# Reviewing a nanobody design against YceD

The target is the large ribosomal RNA subunit accumulation protein YceD, from Gammaproteobacteria.

Target sequence: MDELPEYIYPARLAGQGRRLRGLMRLANMARLAEWIETRDGSVAVEAAFFDTDEGLHRAHGEVSGTLTVRCQRCMEPMELPVRSGLKLQFVEEASKIEPEDDYEIVRMTRGPTSLLEVIEDELILALPMAPMHPEGRCSATSTTQSSKSPLAEASEPLRGH

Starting nanobody: QVQLVESGGGLVQTGGSLRLSCAASGRNSRRLNTGWFRQAPGKEREFVSSITRVLGITFYANSVKGRFTISRDNAKNTVYLQMNSLKAEDTAVYYCAASSIRSREVINPDDYYYWGQGTQVTVSS

Folding the sequences together gives this model.
């Protein structure tokens, strides 16, 4: 599969009924990099763009691949398969729209929209709060130093000045 | 479709503390940006604090920075606003707001689709 562009024009793609299918490199995902052990490789992305009868710009798709993360029990690397569905609605910069049917809203600017940031967001959201090997698969010699997932904000909610 | 319920408001003396909670429920209520806004009588609604859905990045209005802390408990699907060193000017109805919009900053009320009913915070001298 070919590498997908980082930037797209979603309203144009939706009006044309276009389907994108290709790869996006993990090396280009700086925000995700803080939570994965290697940036080698790519994820597979598929997205079908369409307009509804009401003129809404939408996409249905999927992101899939394998991330290398650190097990929070044994602190050794582990493979994390990821498969995440996309349901996106693209709206104009200033519009007020009520979301429907589980669509996530992507606000379009005057320029192109970053497909890379959309996919990176989905990968970060797919990370478990505390990744761990299946039971019995951890090394017994590993230290249990704590690490944070992107979603582990419940662990230390509040500090005084 | 998403329901937001605020709690934790009340009457407190200057210098005191309160913790507001915003519990989200309903379909697709787990992956939301969450913000707190407040409105005093006769004034426009103003931004207080927010937390992004993706990385939990936090933002604060200058008037509350250092005194208020926003946090999220994903297991309970609840966002908290810890308010310390309260002042009379913090008196307002506090609204929880949420959206699934993709944005690196979620400080504009137009970025939010779901709104709670509000909870009163009154700071007496």
């Amino acid at each position: 599969m070919d590498e997908l562009p980082e930037y797209i024009y979603p309203a144009r793609l939706a009006g044309q009924g276009r389907r994108l299918r290709g790869l996006m490199r993990l090396a280009n995902m700086a925000r995700l990099a803080e939570w994965i052990e290697t940036r080698d490789g790519s994820v597979a992305v598929e997205a079908a763009f369409f307009d509804t009868d009401e003129g809404l710009h939408r996409a249905h798709g999927e992101v899939s691949g394998t991330l290398t993360v650190r097990c929070q029990r044994c602190m050794e690397p582990m493979e994390l398969p990821v498969r995440s569905g996309l349901k996106l609605q693209f709206v104009e910069e200033a519009s007020k729209i009520e979301p429907e049917d589980d669509y996530e809203i992507v606000r379009m600017t005057r320029g192109p929209t970053s497909l890379l940031e959309v996919i990176e967001d989905e990968l970060i959201l797919a990370l478990p709060m505390a990744p761990m090997h299946p039971e019995g698969r951890c090394s017994a010699t590993s230290t249990t130093q704590s690490s944070k997932s992107p979603l582990a904000e419940a662990s230390e909610p509040l500090r005084g000045h | 479709q998403v329901q937001l319920v605020e709690s934790g408001g009340g009457l407190v003396q200057t210098g005191g503390s309160l913790r507001l909670s915003c519990a989200a429920s309903g379909r697709n209520s787990r992956r939301l940006n969450t913000g707190w806004f407040r409105q005093a009588p006769g004034k426009e609604r103003e931004f207080v604090s927010s937390i992004t859905r993706v990385l939990g990045i936090t933002f604060y209005a200058n008037s509350v920075k250092g005194r208020f802390t926003i946090s999220r408990d994903n297991a309970k699907n609840t966002v908290y606003l810890q308010m310390n060193s309260l002042k009379a000017e913090d008196t307002a109805v506090y609204y929880c707001a949420a959206s699934s919009i993709r944005s690196r900053e979620v400080i504009n009320p137009d970025d939010y689709y779901y709104w709670g009913q509000g909870t009163q915070v009154t700071v007496s001298s």

Every structure and outcome here is computed, and none is measured.

## CDR1 and CDR2

The first step changes binder arginine 31 to tyrosine and leucine 55 to isoleucine (numbered sequentially along the chain). The arginine rests against target Leu125, and the leucine against target Arg31 and Ile124. Relative to the starting design, the pair is predicted to strongly disfavor complex formation. The variant has no reliable modelled pose, so neither change can be singled out, and both are dropped.

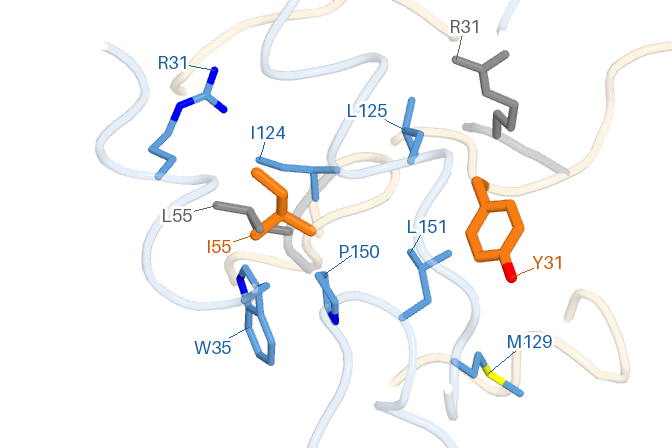
Arginine 31 to tyrosine and leucine 55 to isoleucine are overlaid on the earlier pose, with old side chains gray, new ones orange and target residues, including Arg31, Trp35, Ile124 and Leu125, blue. These views use one predicted model apiece and draw its polar contacts as dashes; the text goes by what most predictions agree on, which may be fewer bonds.

The next step changes binder arginine 27, salt-bridged to target Asp102, to histidine, and glycine 56, which has no steady partner, to aspartate. The prediction: a better binder, which becomes the current lead. In a shifted pose, His27 hydrogen-bonds to target Asp102, Asp56 grazes target Leu151 and Ala152, and binder Arg53 meets target Leu125. Either change could be responsible.

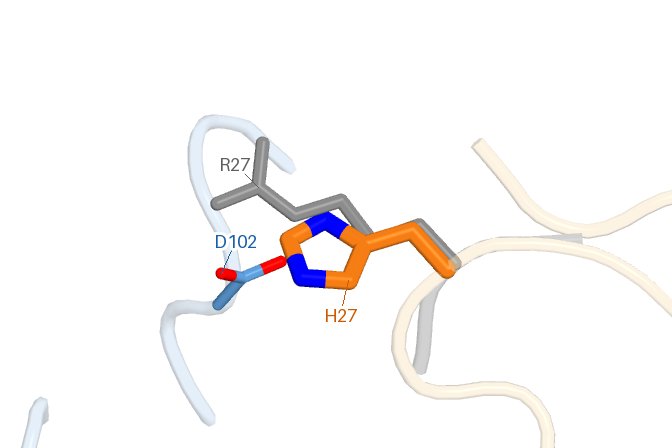
Arginine 27 to histidine is shown with target Asp102.

## CDR3 and the target strand

Binder arginine 104 changes to asparagine, and aspartate 111 to glutamate. The arginine pairs with target Glu117 while lying near the like-charged target Arg31, and the aspartate pairs with target Arg107. This variant is expected to bind less avidly than the current lead and is set aside. The pose moves, and Glu111 keeps its salt bridge, but Asn104 finds no lasting partner. Losing the pairing with target Glu117 is a plausible cause, though it is not isolated here.

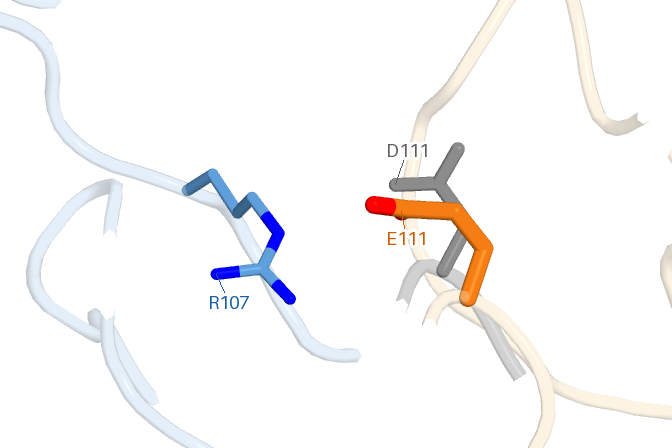
Aspartate 111 to glutamate is shown with target Arg107.

Binder serine 100, in light contact with target Tyr103, Glu104 and Ile105, changes to threonine. The change is predicted to be affinity-enhancing and is kept. The pose shifts and Thr100 only brushes target Glu104, so the contacts do not explain the gain.

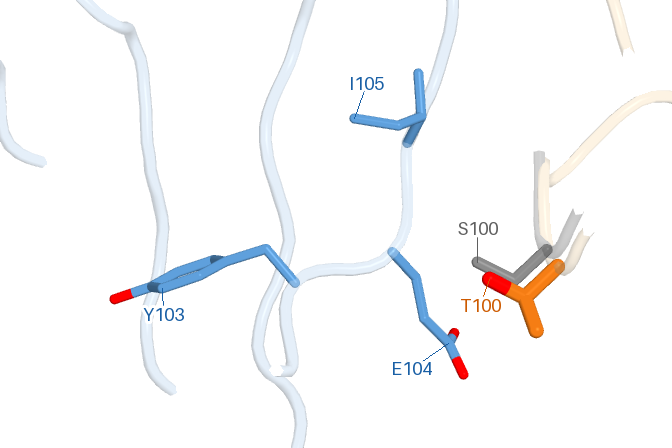
Serine 100 to threonine is shown with target Tyr103, Glu104 and Ile105.

## The three loops between strand and helix

This step changes binder histidine 27 to lysine, valine 54 to histidine and arginine 102 to lysine. His27 now just reaches target Asp102, while Val54 sits against the target helix at Asp121, Ile124 and Leu125. Arg102 forms salt bridges with target Glu104 and Glu122, leans on target Val106, and hydrogen-bonds to the target backbone at Ile105 and Val118. In predicted binding, the variant is severely impaired, and it is dropped. No dependable pose emerges to show which change does the harm.

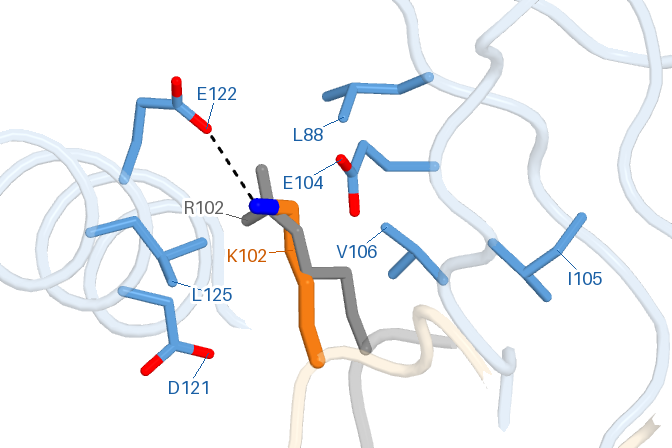
Arginine 102 to lysine is shown with target residues including Glu104, Ile105, Val106 and Glu122.

From those same contacts, binder arginine 102 alone changes to valine. Relative to the current lead, this is predicted to favor complex formation, and it carries forward. Val102 keeps the backbone hydrogen bond with target Ile105 and lies against target Val106 and Glu117. As the pose adjusts, binder Arg31 takes over the salt bridges to target Glu104 and Glu122. A beta-branched side chain probably suits this strand-like pairing, especially when another arginine can serve the acidic residues.

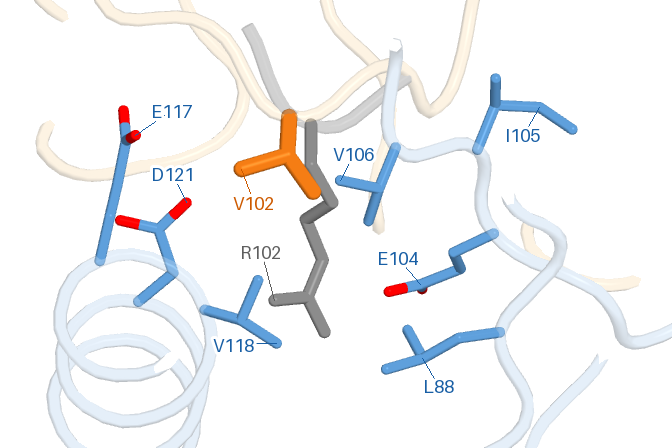
Arginine 102 to valine is shown with target residues including Ile105, Val106 and Glu117.

Binder histidine 27, which now touches and hydrogen-bonds to target Asp102, changes back to arginine. The computed result: a much worse binder, so histidine stays. Arg27 regains its salt bridge to target Asp102, and the pose shifts. The local contacts do not explain the loss, which warns against judging a change by one attractive charge pair.

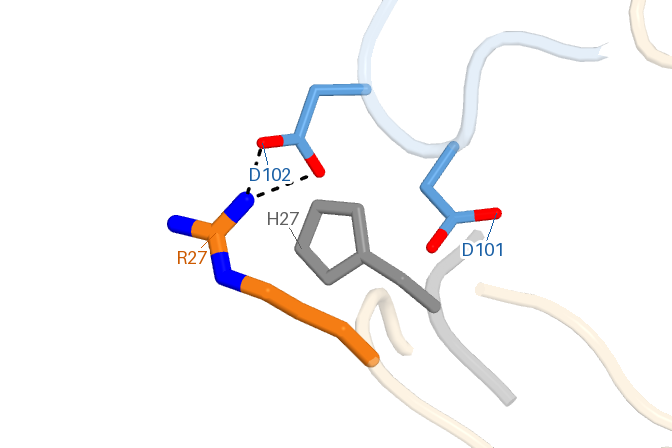
Histidine 27 to arginine is shown with target Asp101 and Asp102.

## CDR3 near target Arg107 and Glu117

Binder serine 29 changes to isoleucine, isoleucine 101 to leucine and proline 109 to glutamate. Of these, only Ile101 has steady contacts, with target Ile105 and Arg107. The variant is expected to bind more avidly than the current lead and replaces it. Leu101 keeps the same partners, and the other two positions still have none. Elsewhere, binder Arg30 gains hydrogen bonds to the target backbone at Leu125 and Leu127, as does binder Thr100 at target Tyr103, while binder His27 loses its bond to target Asp102. The benefit may be indirect, through loop positioning, and cannot be assigned to one change.

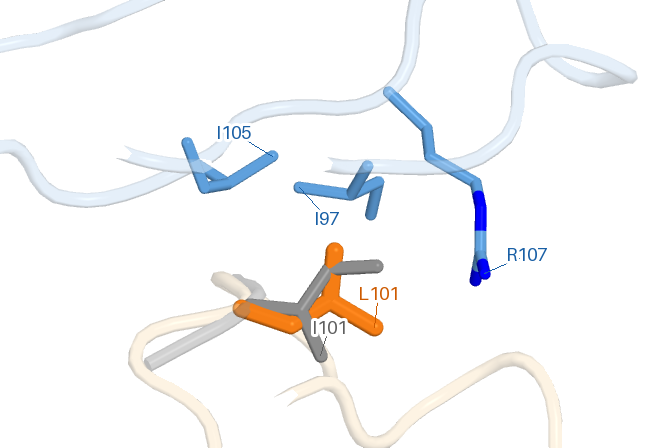
Isoleucine 101 to leucine is shown with target Ile97, Ile105 and Arg107.

Binder arginine 104, lying against target Arg31 and paired with target Glu117, changes to glutamate. This variant is predicted to be affinity-lowering and is not kept. The new carboxylate sits near that of target Glu117. Turning attraction into repulsion probably costs more than is gained by removing a positive charge beside target Arg31.

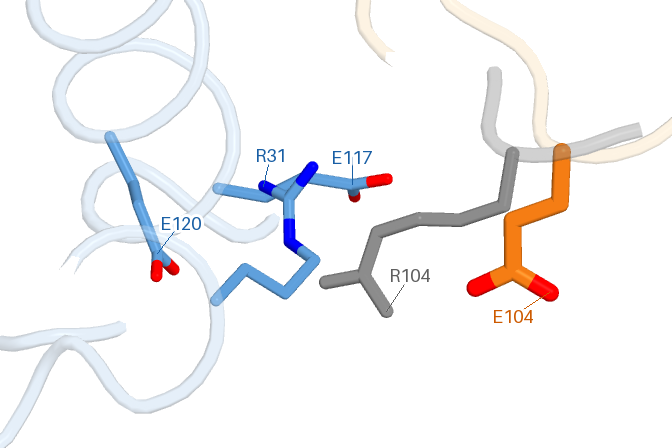
Arginine 104 to glutamate is shown with target Arg31, Glu117 and Glu120.

Another step changes binder leucine 101 to alanine, arginine 104 to tyrosine and aspartate 110 to proline. The leucine covers target Ile105 and Arg107, the arginine pairs with target Glu117, and the aspartate makes a backbone hydrogen bond to target Arg107. Modelled binding is greatly impaired, and the lead stands. In a shifted pose, Ala101 reaches only target Ile105, Pro110 has no steady contact, and binder Thr100 loses its backbone pairing with target Ile105. Tyr104 hydrogen-bonds to target Arg31 and Asp121, which apparently cannot offset the lost salt bridge and the reduced contact along the strand.

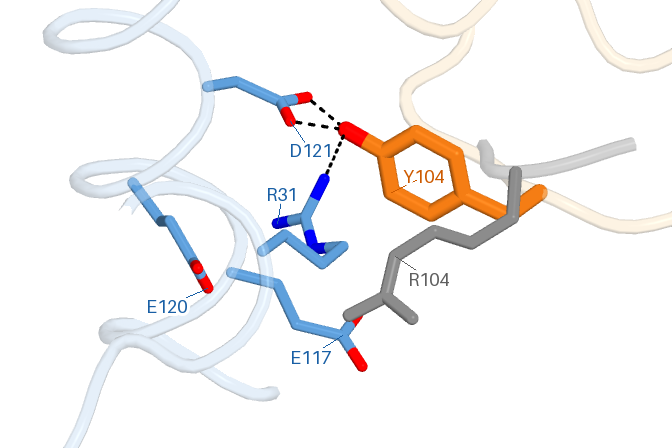
Arginine 104 to tyrosine is shown with target Arg31, Glu117, Glu120 and Asp121.

## The hydrophobic patch around target Pro99

Binder tyrosine 113, which lies across target Ile97, Pro99 and Ile105, changes to isoleucine. Relative to the current lead, this seems to leave predicted complex formation about the same, and tyrosine is retained. Ile113 gives up target Ile105 but still covers the other two residues, suggesting that an aromatic ring is not essential.

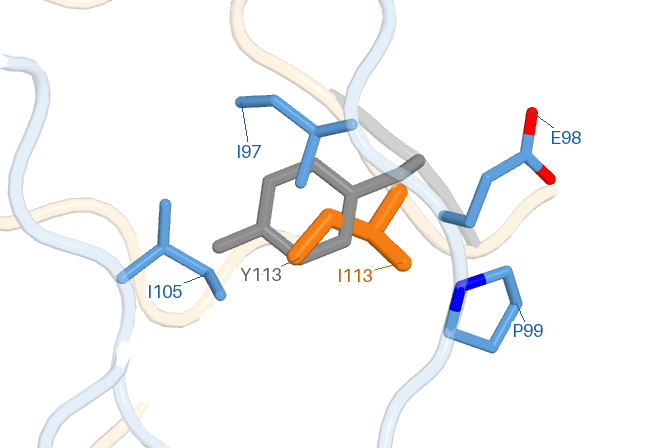
Tyrosine 113 to isoleucine is shown with target Ile97, Glu98, Pro99 and Ile105.

On the same patch, binder tyrosine 113 changes to aspartate. The prediction: a far worse binder, which is discarded. Asp113 touches only target Pro99, while binder Thr100 loses its bonds to target Tyr103 and Ile105, and binder Arg30 its bond to target Leu127. Together, the two substitutions suggest that this patch needs nonpolar bulk, which a short, charged side chain cannot supply.

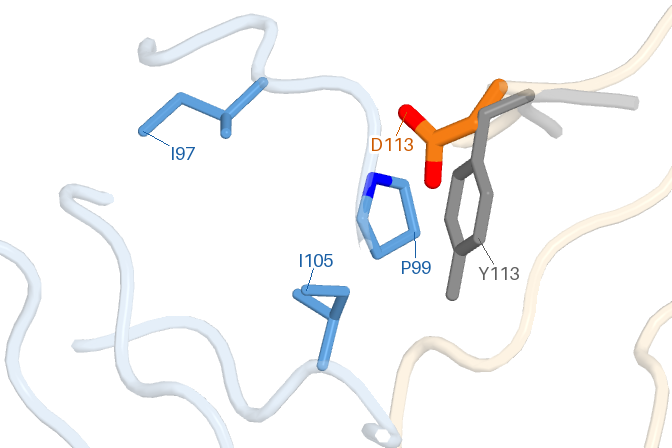
Tyrosine 113 to aspartate is shown with target Ile97, Pro99 and Ile105.

## Around target Glu104 and the helices

Binder histidine 27 changes to tyrosine, leucine 55 to phenylalanine and aspartate 111 to glutamine. His27 has no steady partner in this lead, Leu55 rests on target Trp35 and Ile124, and Asp111 pairs with target Arg107. The variant is expected to bind less avidly than the current lead and is dropped. Tyr27 hydrogen-bonds to target Glu104, and Phe55 adds contact with target Arg31. However, Gln111 loses the salt bridge, and binder Thr100 rearranges its hydrogen bonds. These losses may outweigh the new aromatic contacts, though the changes cannot be separated.

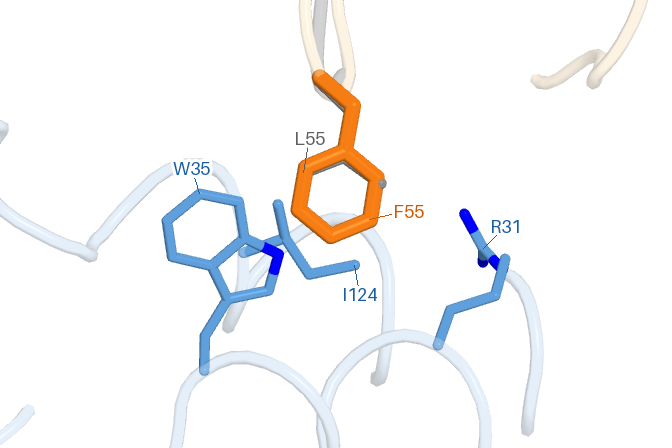
Leucine 55 to phenylalanine is shown with target Arg31, Trp35 and Ile124.

Binder arginine 31, salt-bridged to target Glu104 and Glu122, changes to proline. The change is computed to be affinity-lowering, so arginine stays. Pro31 rests on target Leu125. Binder Arg30 takes over the glutamates but gives up its hydrogen bonds to the target backbone at Leu125 and Leu127. The likely cost is that one arginine cannot fill both roles.

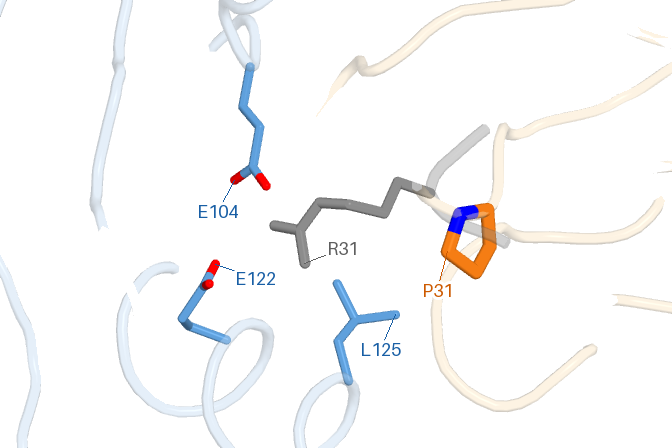
Arginine 31 to proline is shown with target Glu104, Glu122 and Leu125.

Binder threonine 100 changes to serine, and aspartate 110 to glutamate. Thr100 touches target Glu104 and bonds to the target backbone at Tyr103 and Ile105, while Asp110 makes a backbone hydrogen bond to target Arg107. Predicted binding is essentially unchanged, and the lead is retained. Both new residues keep those contacts despite a shift in pose. Threonine's earlier advantage over serine may depend on its surroundings, or the change at binder position 110 may mask it.

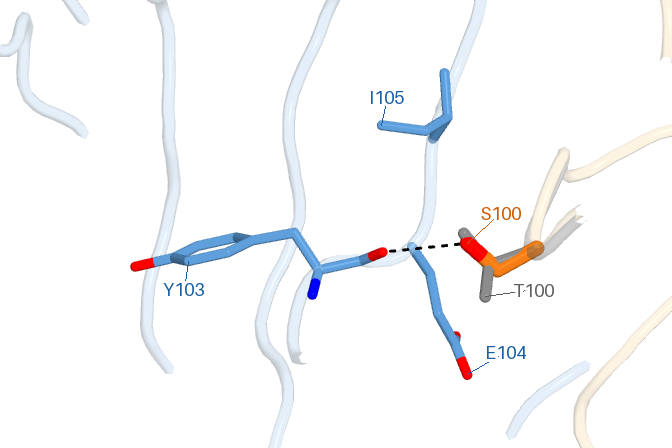
Threonine 100 to serine is shown with target Tyr103, Glu104 and Ile105.

## The whole interface

The best design is predicted to bind far better than the start, with a confidently modelled interface. It carries arginine 27 to histidine, serine 29 to isoleucine, glycine 56 to aspartate, serine 100 to threonine, isoleucine 101 to leucine, arginine 102 to valine and proline 109 to glutamate.

Final sequence: QVQLVESGGGLVQTGGSLRLSCAASGHNIRRLNTGWFRQAPGKEREFVSSITRVLDITFYANSVKGRFTISRDNAKNTVYLQMNSLKAEDTAVYYCAASTLVSREVINEDDYYYWGQGTQVTVSS

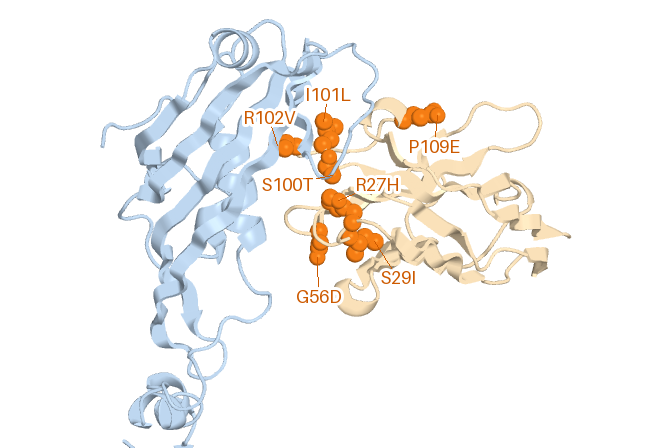
The final complex is shown with the target pale blue, the binder pale orange and side chains that differ from the start as orange spheres.

The predictions favor a CDR3 that pairs its backbone with the target strand at Ile105, using threonine or possibly serine at binder position 100, a sizeable aliphatic residue at 101 and valine at 102. They also favor nonpolar bulk at binder position 113, beside Tyr114, over target Pro99. Binder Val54 and Leu55 cover the helical surface around target Ile124, although neither is varied alone.

Around this core, the favored design matches charges: binder Arg31 with target Glu104 and Glu122, binder Arg53 with target Glu104, binder Arg104 with target Glu117, and binder Asp111 with target Arg107. That leaves binder Arg30 free to bond to the target backbone. On the binder, the predictions argue against arginine in place of histidine at 27, proline at 31, glutamate at 104 and aspartate at 113, and they suggest caution with any change that loosens the strand pairing.